The target is a putative gamma-glutamylcyclotransferase from bacteria, possibly a single domain of a larger protein. The site is a patch of loops and short helical stretches where acidic side chains lie beside aromatic and other nonpolar ones. The binder is a nanobody, and residues are numbered sequentially along each chain rather than by an antibody scheme.

Target sequence: MRPQQGGPMHLFAYGTLMCAEIMQQVAGCLPAQGPATLAGFRRCRLRGEEYPAIVGQPDAVVQGVVYFEVSAAAWQRLDRFEGEMYERRAVQVNGPDGRSLAADTYVIRPAFAPLLLPAEWSYAEFLHTGRQRFAAGYAGFAALKTGQEAER

Starting nanobody: QVQLVETGGGLVQAGGSLRLSCAASGRTSGIYTMAWFRQAPGTEREFVALILRRGGTLYADSVKGRFVISRDNDKNMAYLQMNSLKSEDTAIYYCGAVEGGPGQVGLSASNYIYWGQGTQVTVSS

Co-folded model of the target and the binder:
């Protein structure tokens, strides 16, 4: 279920959106951010892709970032960027100050589970070798900007 | 702009095989996902199979184990090998394509921007 209107919701990012340059391109802004962890999930590689997915695993923890107070305009762009493969899900993350906080994150939908690989996705490897391939292969940034100005 | 042209349809007996081809032309360098959909009279377009630029594939349950999607990125082609055909497979088969990355992987026809004109597959008993 989508977050209700009211206050802006936080985003927990565990993959390519941890890269501030990518986040800014996708969302049209760069919200305040800090390190965060999400317990109960494992971060997996996807067959043939530079970006990851998370799946439930009770004993695992995902290291990522939280972006605070993501605007409605930014959420529209993020939803378009993540598309049908993922669904937004409310989660509790351990934030930068060590406190639990509510955030939304993108979890792979079951119909796309056949794309999962058992290997864990590494952000360090992504930054080192995969980022250029991801940026070169992704042609949709212009479509994210069509008809909409991103909030800053 | 991207143009898609399907070929390989025709009449085939139940249990037989056909191979469909989809040729993409024009500004093809951004195409990420190619997919096959089908439409029987009086129905909506139904997802059949998709293939990502780097080879990941997904299939509708109704065709798993019988159909194989593949692609040749150098030739900008996608293929659908259809084996063990049934009368229920009779439909117009459409090739769809979309640019981009993560958000452009989808099972709904609405995720696809470019479409071919379709090729008829008729399976007789």
């Amino acid at each position: 279920m989508r977050p209700q209107q009211g206050g802006p919701m936080h985003l927990f990012a565990y993959g390519t959106l941890m890269c501030a340059e990518i986040m800014q391109q996708v969302a049209g802004c760069l919200p305040a951010q800090g390190p965060a962890t999400l317990a109960g999930f494992r971060r997996c590689r996807l067959r043939g892709e530079e970006y990851p997915a998370i799946v439930g695993q009770p004993d695992a923890v995902v290291q990522g970032v939280v972006y605070f107070e993501v605007s409605a305009a930014a959420w529209q762009r993020l939803d378009r960027f993540e598309g049908e493969m993922y669904e937004r899900r409310a989660v509790q993350v351990n934030g930068p100050d060590g406190r639990s906080l509510a955030a939304d994150t993108y979890v792979i939908r079951p119909a796309f589970a056949p794309l999962l690989l058992p290997a864990e996705w590494s952000y360090a490897e992504f930054l080192h070798t995969g980022r250029q391939r991801f940026a070169a292969g992704y042609a949709g940034f212009a479509a994210l900007k069509t008809g909409q100005e991103a909030e800053r | 702009q991207v143009q898609l042209v399907e070929t390989g349809g025709g009449l085939v007996q139940a249990g037989g095989s056909l191979r469909l081809s989809c040729a993409a032309s024009g500004r093809t360098s951004g195409i990420y996902t190619m997919a096959w959909f089908r439409q029987a009279p009086g129905t909506e377009r139904e997802f059949v199979a998709l293939i990502l630029r780097r080879g990941g594939t997904l299939y509708a349950d109704s065709v798993k184990g019988r159909f194989v999607i593949s692609r040749d990125n150098d030739k900008n082609m996608a293929y659908l090998q259809m084996n063990s055909l049934k009368s229920e497979d009779t439909a117009i088969y459409y090739c769809g394509a979309v640019e981009g990355g993560p958000g452009q992987v989808g099972l709904s026809a609405s995720n696809y921007i470019y479409w071919g004109q379709g090729t008829q597959v008729t399976v007789s008993s």

All structures and binding effects described here come from computer prediction, not from measurement at the bench.

At the start, the nanobody's CDR1 loop meets target E49, CDR2 reaches G48, E50 and the nonpolar group F112, P114 and L115, and CDR3 lies across Y51, F81, E84 and M85. Each variant is built on the best design so far and compared with it.

We begin with L58I in CDR2, where the leucine rests against target F112, P114 and L115. Once the substitution is made, the predicted interaction is about the same. Isoleucine touches the same residues, suggesting that this patch accepts either shape of greasy side chain, although binder Y32 and P102 lose some packing elsewhere. The starting design is retained.

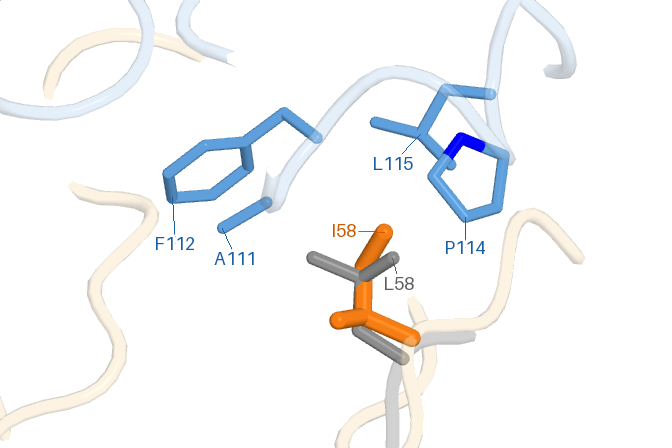
L58I beside target F112, P114 and L115, with the old side chain in gray, the new one in orange and target residues in blue. These views use one predicted model apiece and draw its polar contacts as dashes; the description keeps to bonds found in a majority of the models.

P102V replaces a CDR3 proline that sits among target Y51, F81, F134 and Y138. With this substitution, predicted binding goes up, and the variant is carried forward. The valine lies against target G140 and L144, and binder Q104 picks up Y138, while the backbone hydrogen bond from binder G103 to target F81 is lost. Removing proline's ring may let the loop settle differently while staying nonpolar.

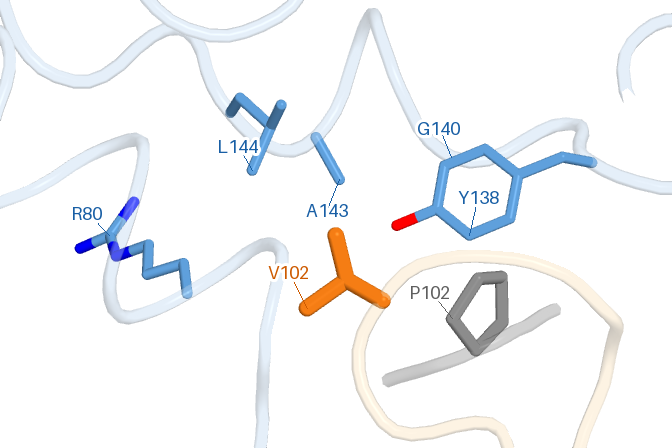
P102V with target Y138, G140 and L144, the old binder laid onto the new pose.

V105R changes a CDR3 valine nestled against target M85 and F112. When it is introduced, modelled binding declines sharply. No reliable pose emerges, but a long, charged side chain probably suits these nonpolar partners poorly, even with acidic residues nearby. V105 stays.

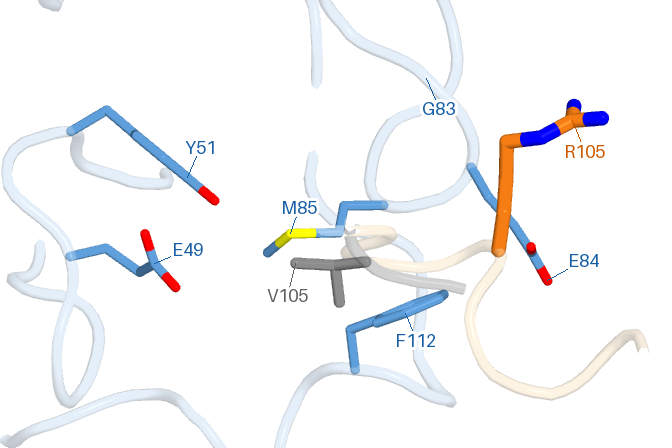
V105R near target E84, M85 and F112, the variant laid onto the earlier design's pose.

T33V alters a CDR1 threonine that has no consistent contact with the target. Predicted affinity increases, and the substitution is kept. The valine makes no consistent contact either, but binder Y32 gains a hydrogen bond to target Y51, and V102 moves off L144 and onto Y51 and F81, while Q104 leaves Y138. The effect seems indirect: swapping a hydroxyl for a methyl may adjust how the loops sit.

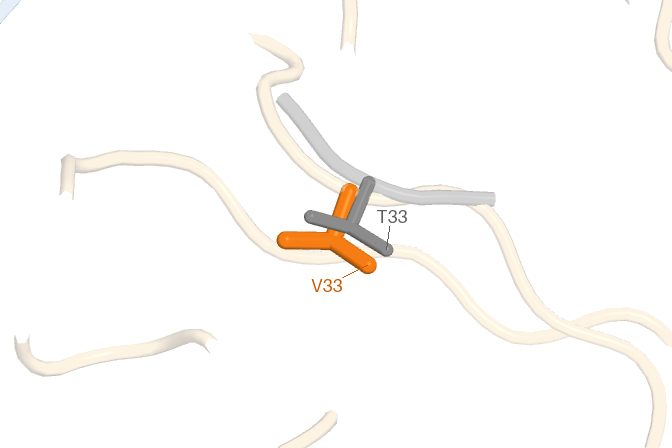
T33V, with no target residue close enough to be drawn.

The next variant combines L107G and N111K in CDR3. L107 leans on target F112 and bonds to E84 through its backbone, and N111 also hydrogen-bonds to E84. Once both are made, the predicted interaction is severely undermined, with no dependable pose. Glycine removes the leucine's packing surface, and lysine may be too long to replace asparagine despite its complementary charge. We cannot divide the blame, and neither is kept.

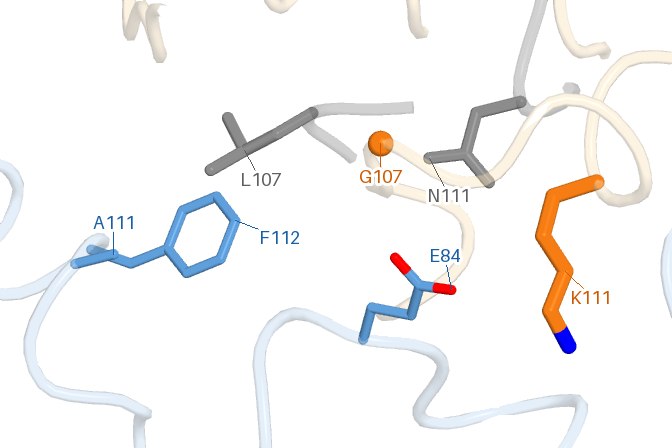
L107G and N111K with target E84, A111 and F112.

G55A adds a methyl group to a CDR2 glycine that only grazes target R47. If it is applied, binding is expected to go down, so the glycine remains. Alanine grazes R47 just as lightly, so the contacts do not explain the loss. The loop may need a backbone shape that glycine adopts more easily.

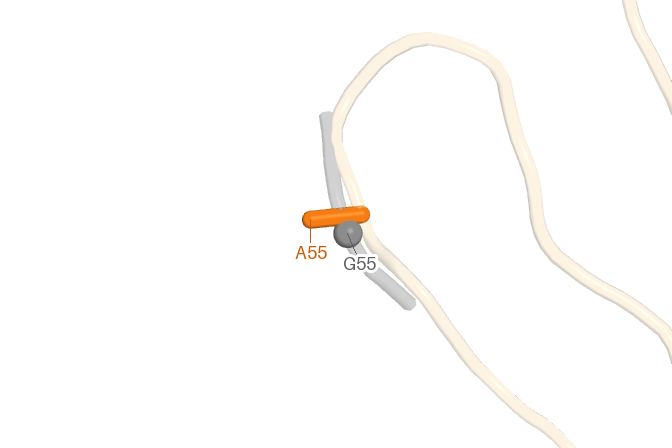
G55A, with no target residue near enough to appear.

Now R54W and G55W are made together. Besides G55's light touch on target R47, this involves R54, which lies against target G48, hydrogen-bonds to its backbone and forms a salt bridge with E50, while sitting near the like-charged R133. When the pair is introduced, predicted binding declines steeply. The nanobody shifts its pose, and neither tryptophan finds a stable contact. Adjacent bulky rings probably do not fit here, and both are dropped.

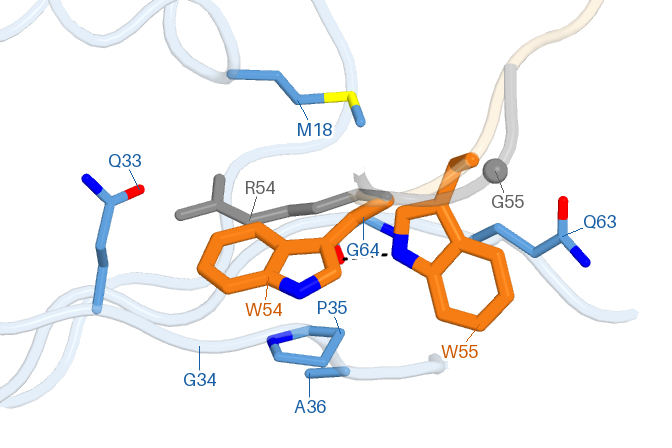
R54W and G55W with target M18, Q33, P35 and Q63, the old binder laid onto the new pose.

G103H puts a side chain on the CDR3 glycine, which in the best design so far again has its backbone hydrogen bond to target F81. Computed affinity decreases, and G103 is retained. Yet histidine packs against target Y51, F81, E82 and Y86 and hydrogen-bonds to E82 and the F81 backbone, while binder V102 gains Y138. The pose shifts as well, so making room for the ring may cost more than these contacts return.

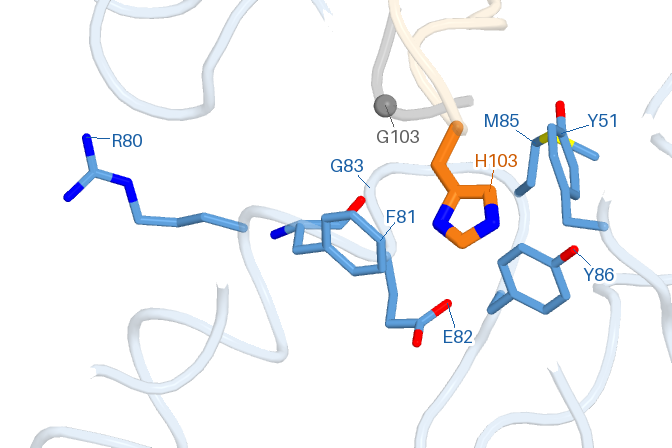
G103H among target Y51, F81, E82 and Y86.

Y32R replaces the CDR1 tyrosine that hydrogen-bonds to target E49 and Y51. Once it is made, the modelled interaction is greatly weakened, and the variant is set aside. Arginine forms a salt bridge with E49, and binder V102 gains target F134, but the bond to Y51 disappears. Charge pairing apparently cannot replace a rigid ring that positions a hydroxyl between both partners.

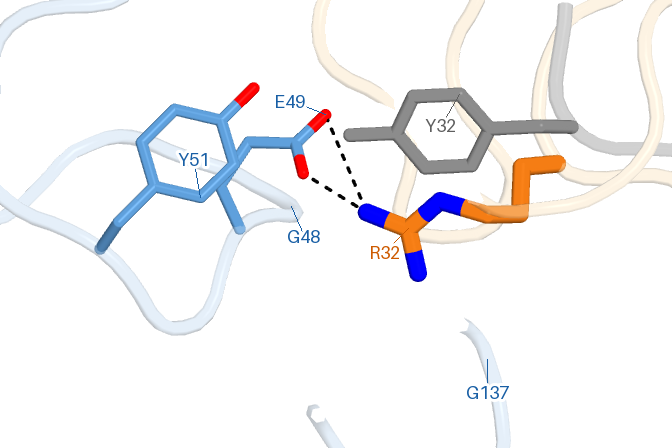
Y32R with target G48, E49 and Y51.

Y32S tries a small side chain in place of that same link to target E49 and Y51. With serine, predicted binding falls a long way, and no trustworthy pose is found. Serine keeps a hydroxyl but lacks the reach. Together with the arginine result, this suggests that tyrosine's shape matters as well as its polarity, and Y32 stays.

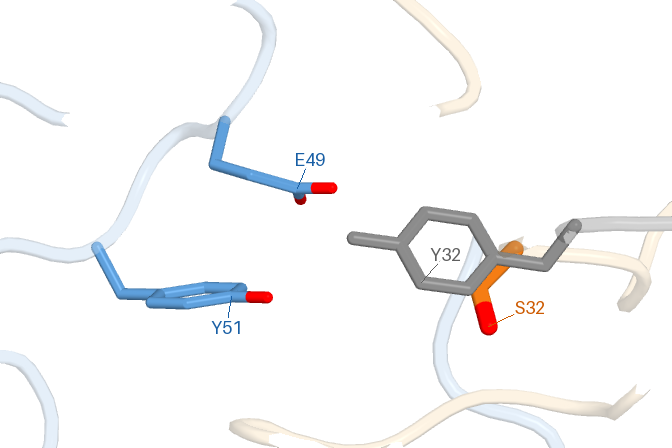
Y32S with target E49 and Y51.

R54G removes the CDR2 arginine, with its contacts to target G48 and E50 and its proximity to R133. When it is introduced, predicted binding improves, and this becomes the best design so far. Glycine merely brushes target R47, G48 and E49. Relief of repulsion from R133, together with less bulk and a freer backbone, may outweigh the lost salt bridge.

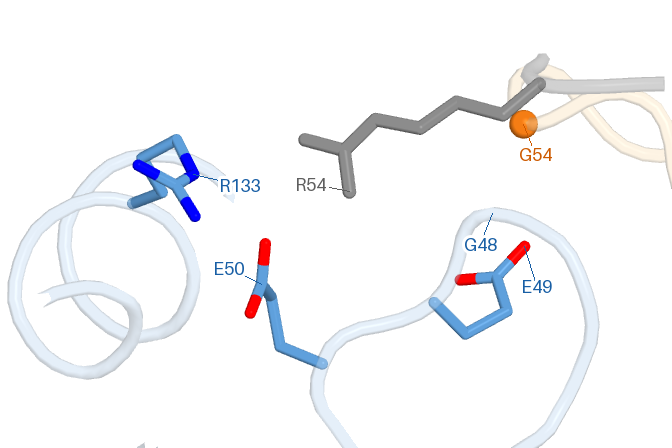
R54G with target G48, E49, E50 and R133.

G54V then places a branched side chain on that glycine, at the edge of target R47, G48 and E49. Predicted affinity decreases drastically, with no credible pose, so G54 is kept. Valine is uncharged, which means repulsion cannot be the whole story at this position. Branching close to the backbone may crowd the loop or restrict its turn.

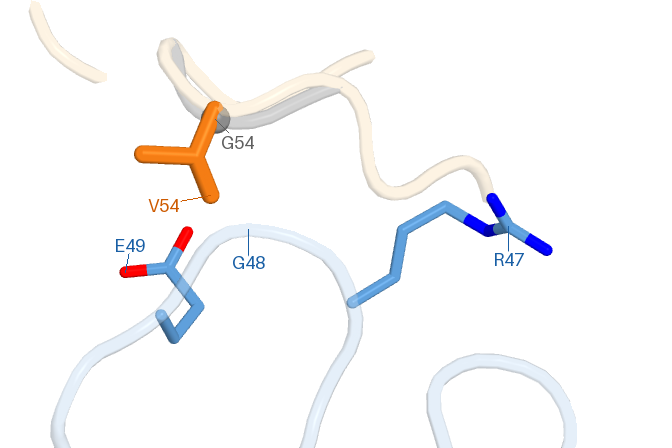
G54V near target R47, G48 and E49, the variant laid onto the earlier design's pose.

G103V returns to the glycine whose backbone bonds to target F81. Once it is made, the predicted interaction is badly undermined, and the nanobody has no well-defined placement. With histidine also unfavorable, the likely lesson is that this close backbone approach leaves little room for a side chain. G103 remains.

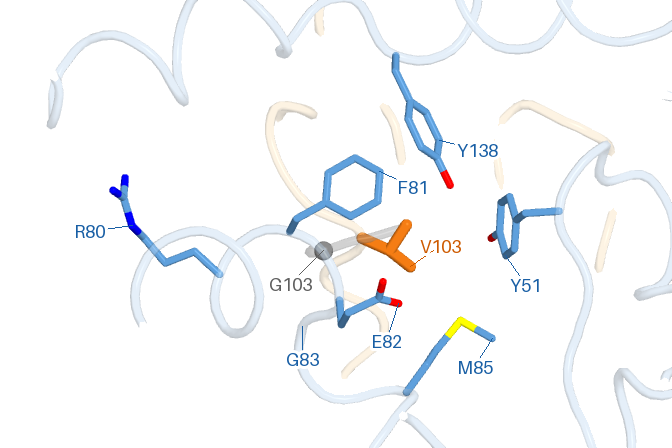
G103V with target Y51, F81, E82 and M85.

The next variant pairs L58I with G106S. L58 still rests on target F112, P114 and L115, while G106 in CDR3 only skims E84 and F112. If both are applied, binding is predicted to go up, and both are carried forward. Isoleucine keeps the leucine's partners, and serine adds a hydrogen bond to E84. Since L58I alone made little difference earlier, the serine is the likelier contributor, though it is never tried by itself.

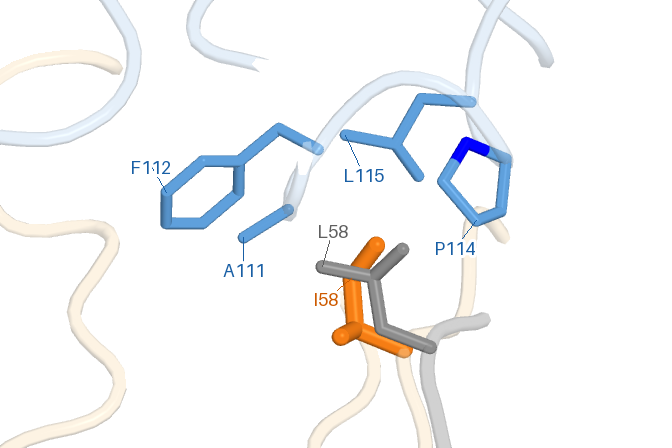
L58I with target A111, F112, P114 and L115.

G54R restores the original arginine in place of the glycine that brushes target R47, G48 and E49. When it is introduced, modelled binding declines, and the glycine is kept. The arginine lies against G48 without recovering its salt bridge to E50. This agrees with the idea that the loop fits best with no side chain here.

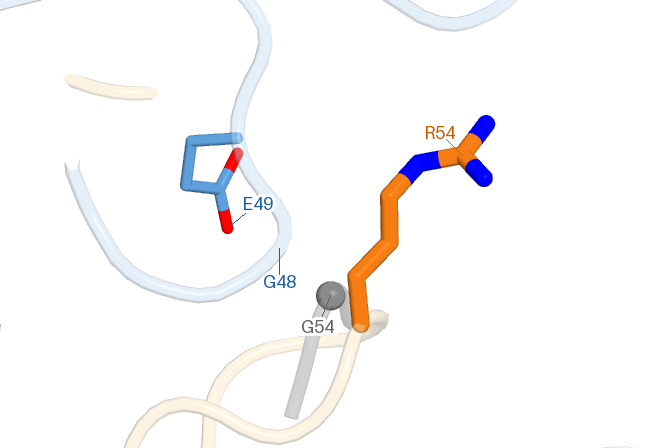
G54R with target G48 and E49.

The best design overall carries T33V, R54G, L58I, P102V and G106S. It is predicted to bind far better than the starting nanobody, and its interface is modelled with confidence.

Final nanobody: QVQLVETGGGLVQAGGSLRLSCAASGRTSGIYVMAWFRQAPGTEREFVALILRGGGTIYADSVKGRFVISRDNDKNMAYLQMNSLKSEDTAIYYCGAVEGGVGQVSLSASNYIYWGQGTQVTVSS

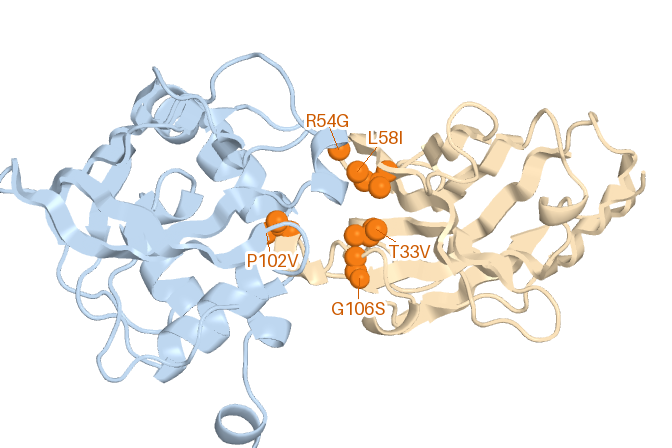
The final complex, with the target in pale blue, the binder in pale orange and the side chains that differ from the start as orange spheres.

For this target, the predictions favor an interface carried largely by CDR3. It has valine at 102 against target Y51, F81 and Y86, valine at 105 against M85 and F112, and leucine at 107 on F112. Target E84 takes hydrogen bonds from a small polar serine at 106 and the backbone of 107, while binder G100 and G103 pair backbone to backbone with target A139 and F81.

In CDR1, they favor tyrosine at 32 to reach target E49 and Y51, with valine at 33 apparently helping indirectly. In CDR2, binder L52 and a leucine or isoleucine at 58 cover the nonpolar patch around target L115, and binder R53 bonds to the backbone of G137. Positions 54, 55 and 103 are best left as glycine among the residues tried. The predictions disfavor adding bulk at those glycines, replacing Y32 with a short or flexible polar residue, and putting arginine at 32 or 105, however inviting the nearby glutamates look.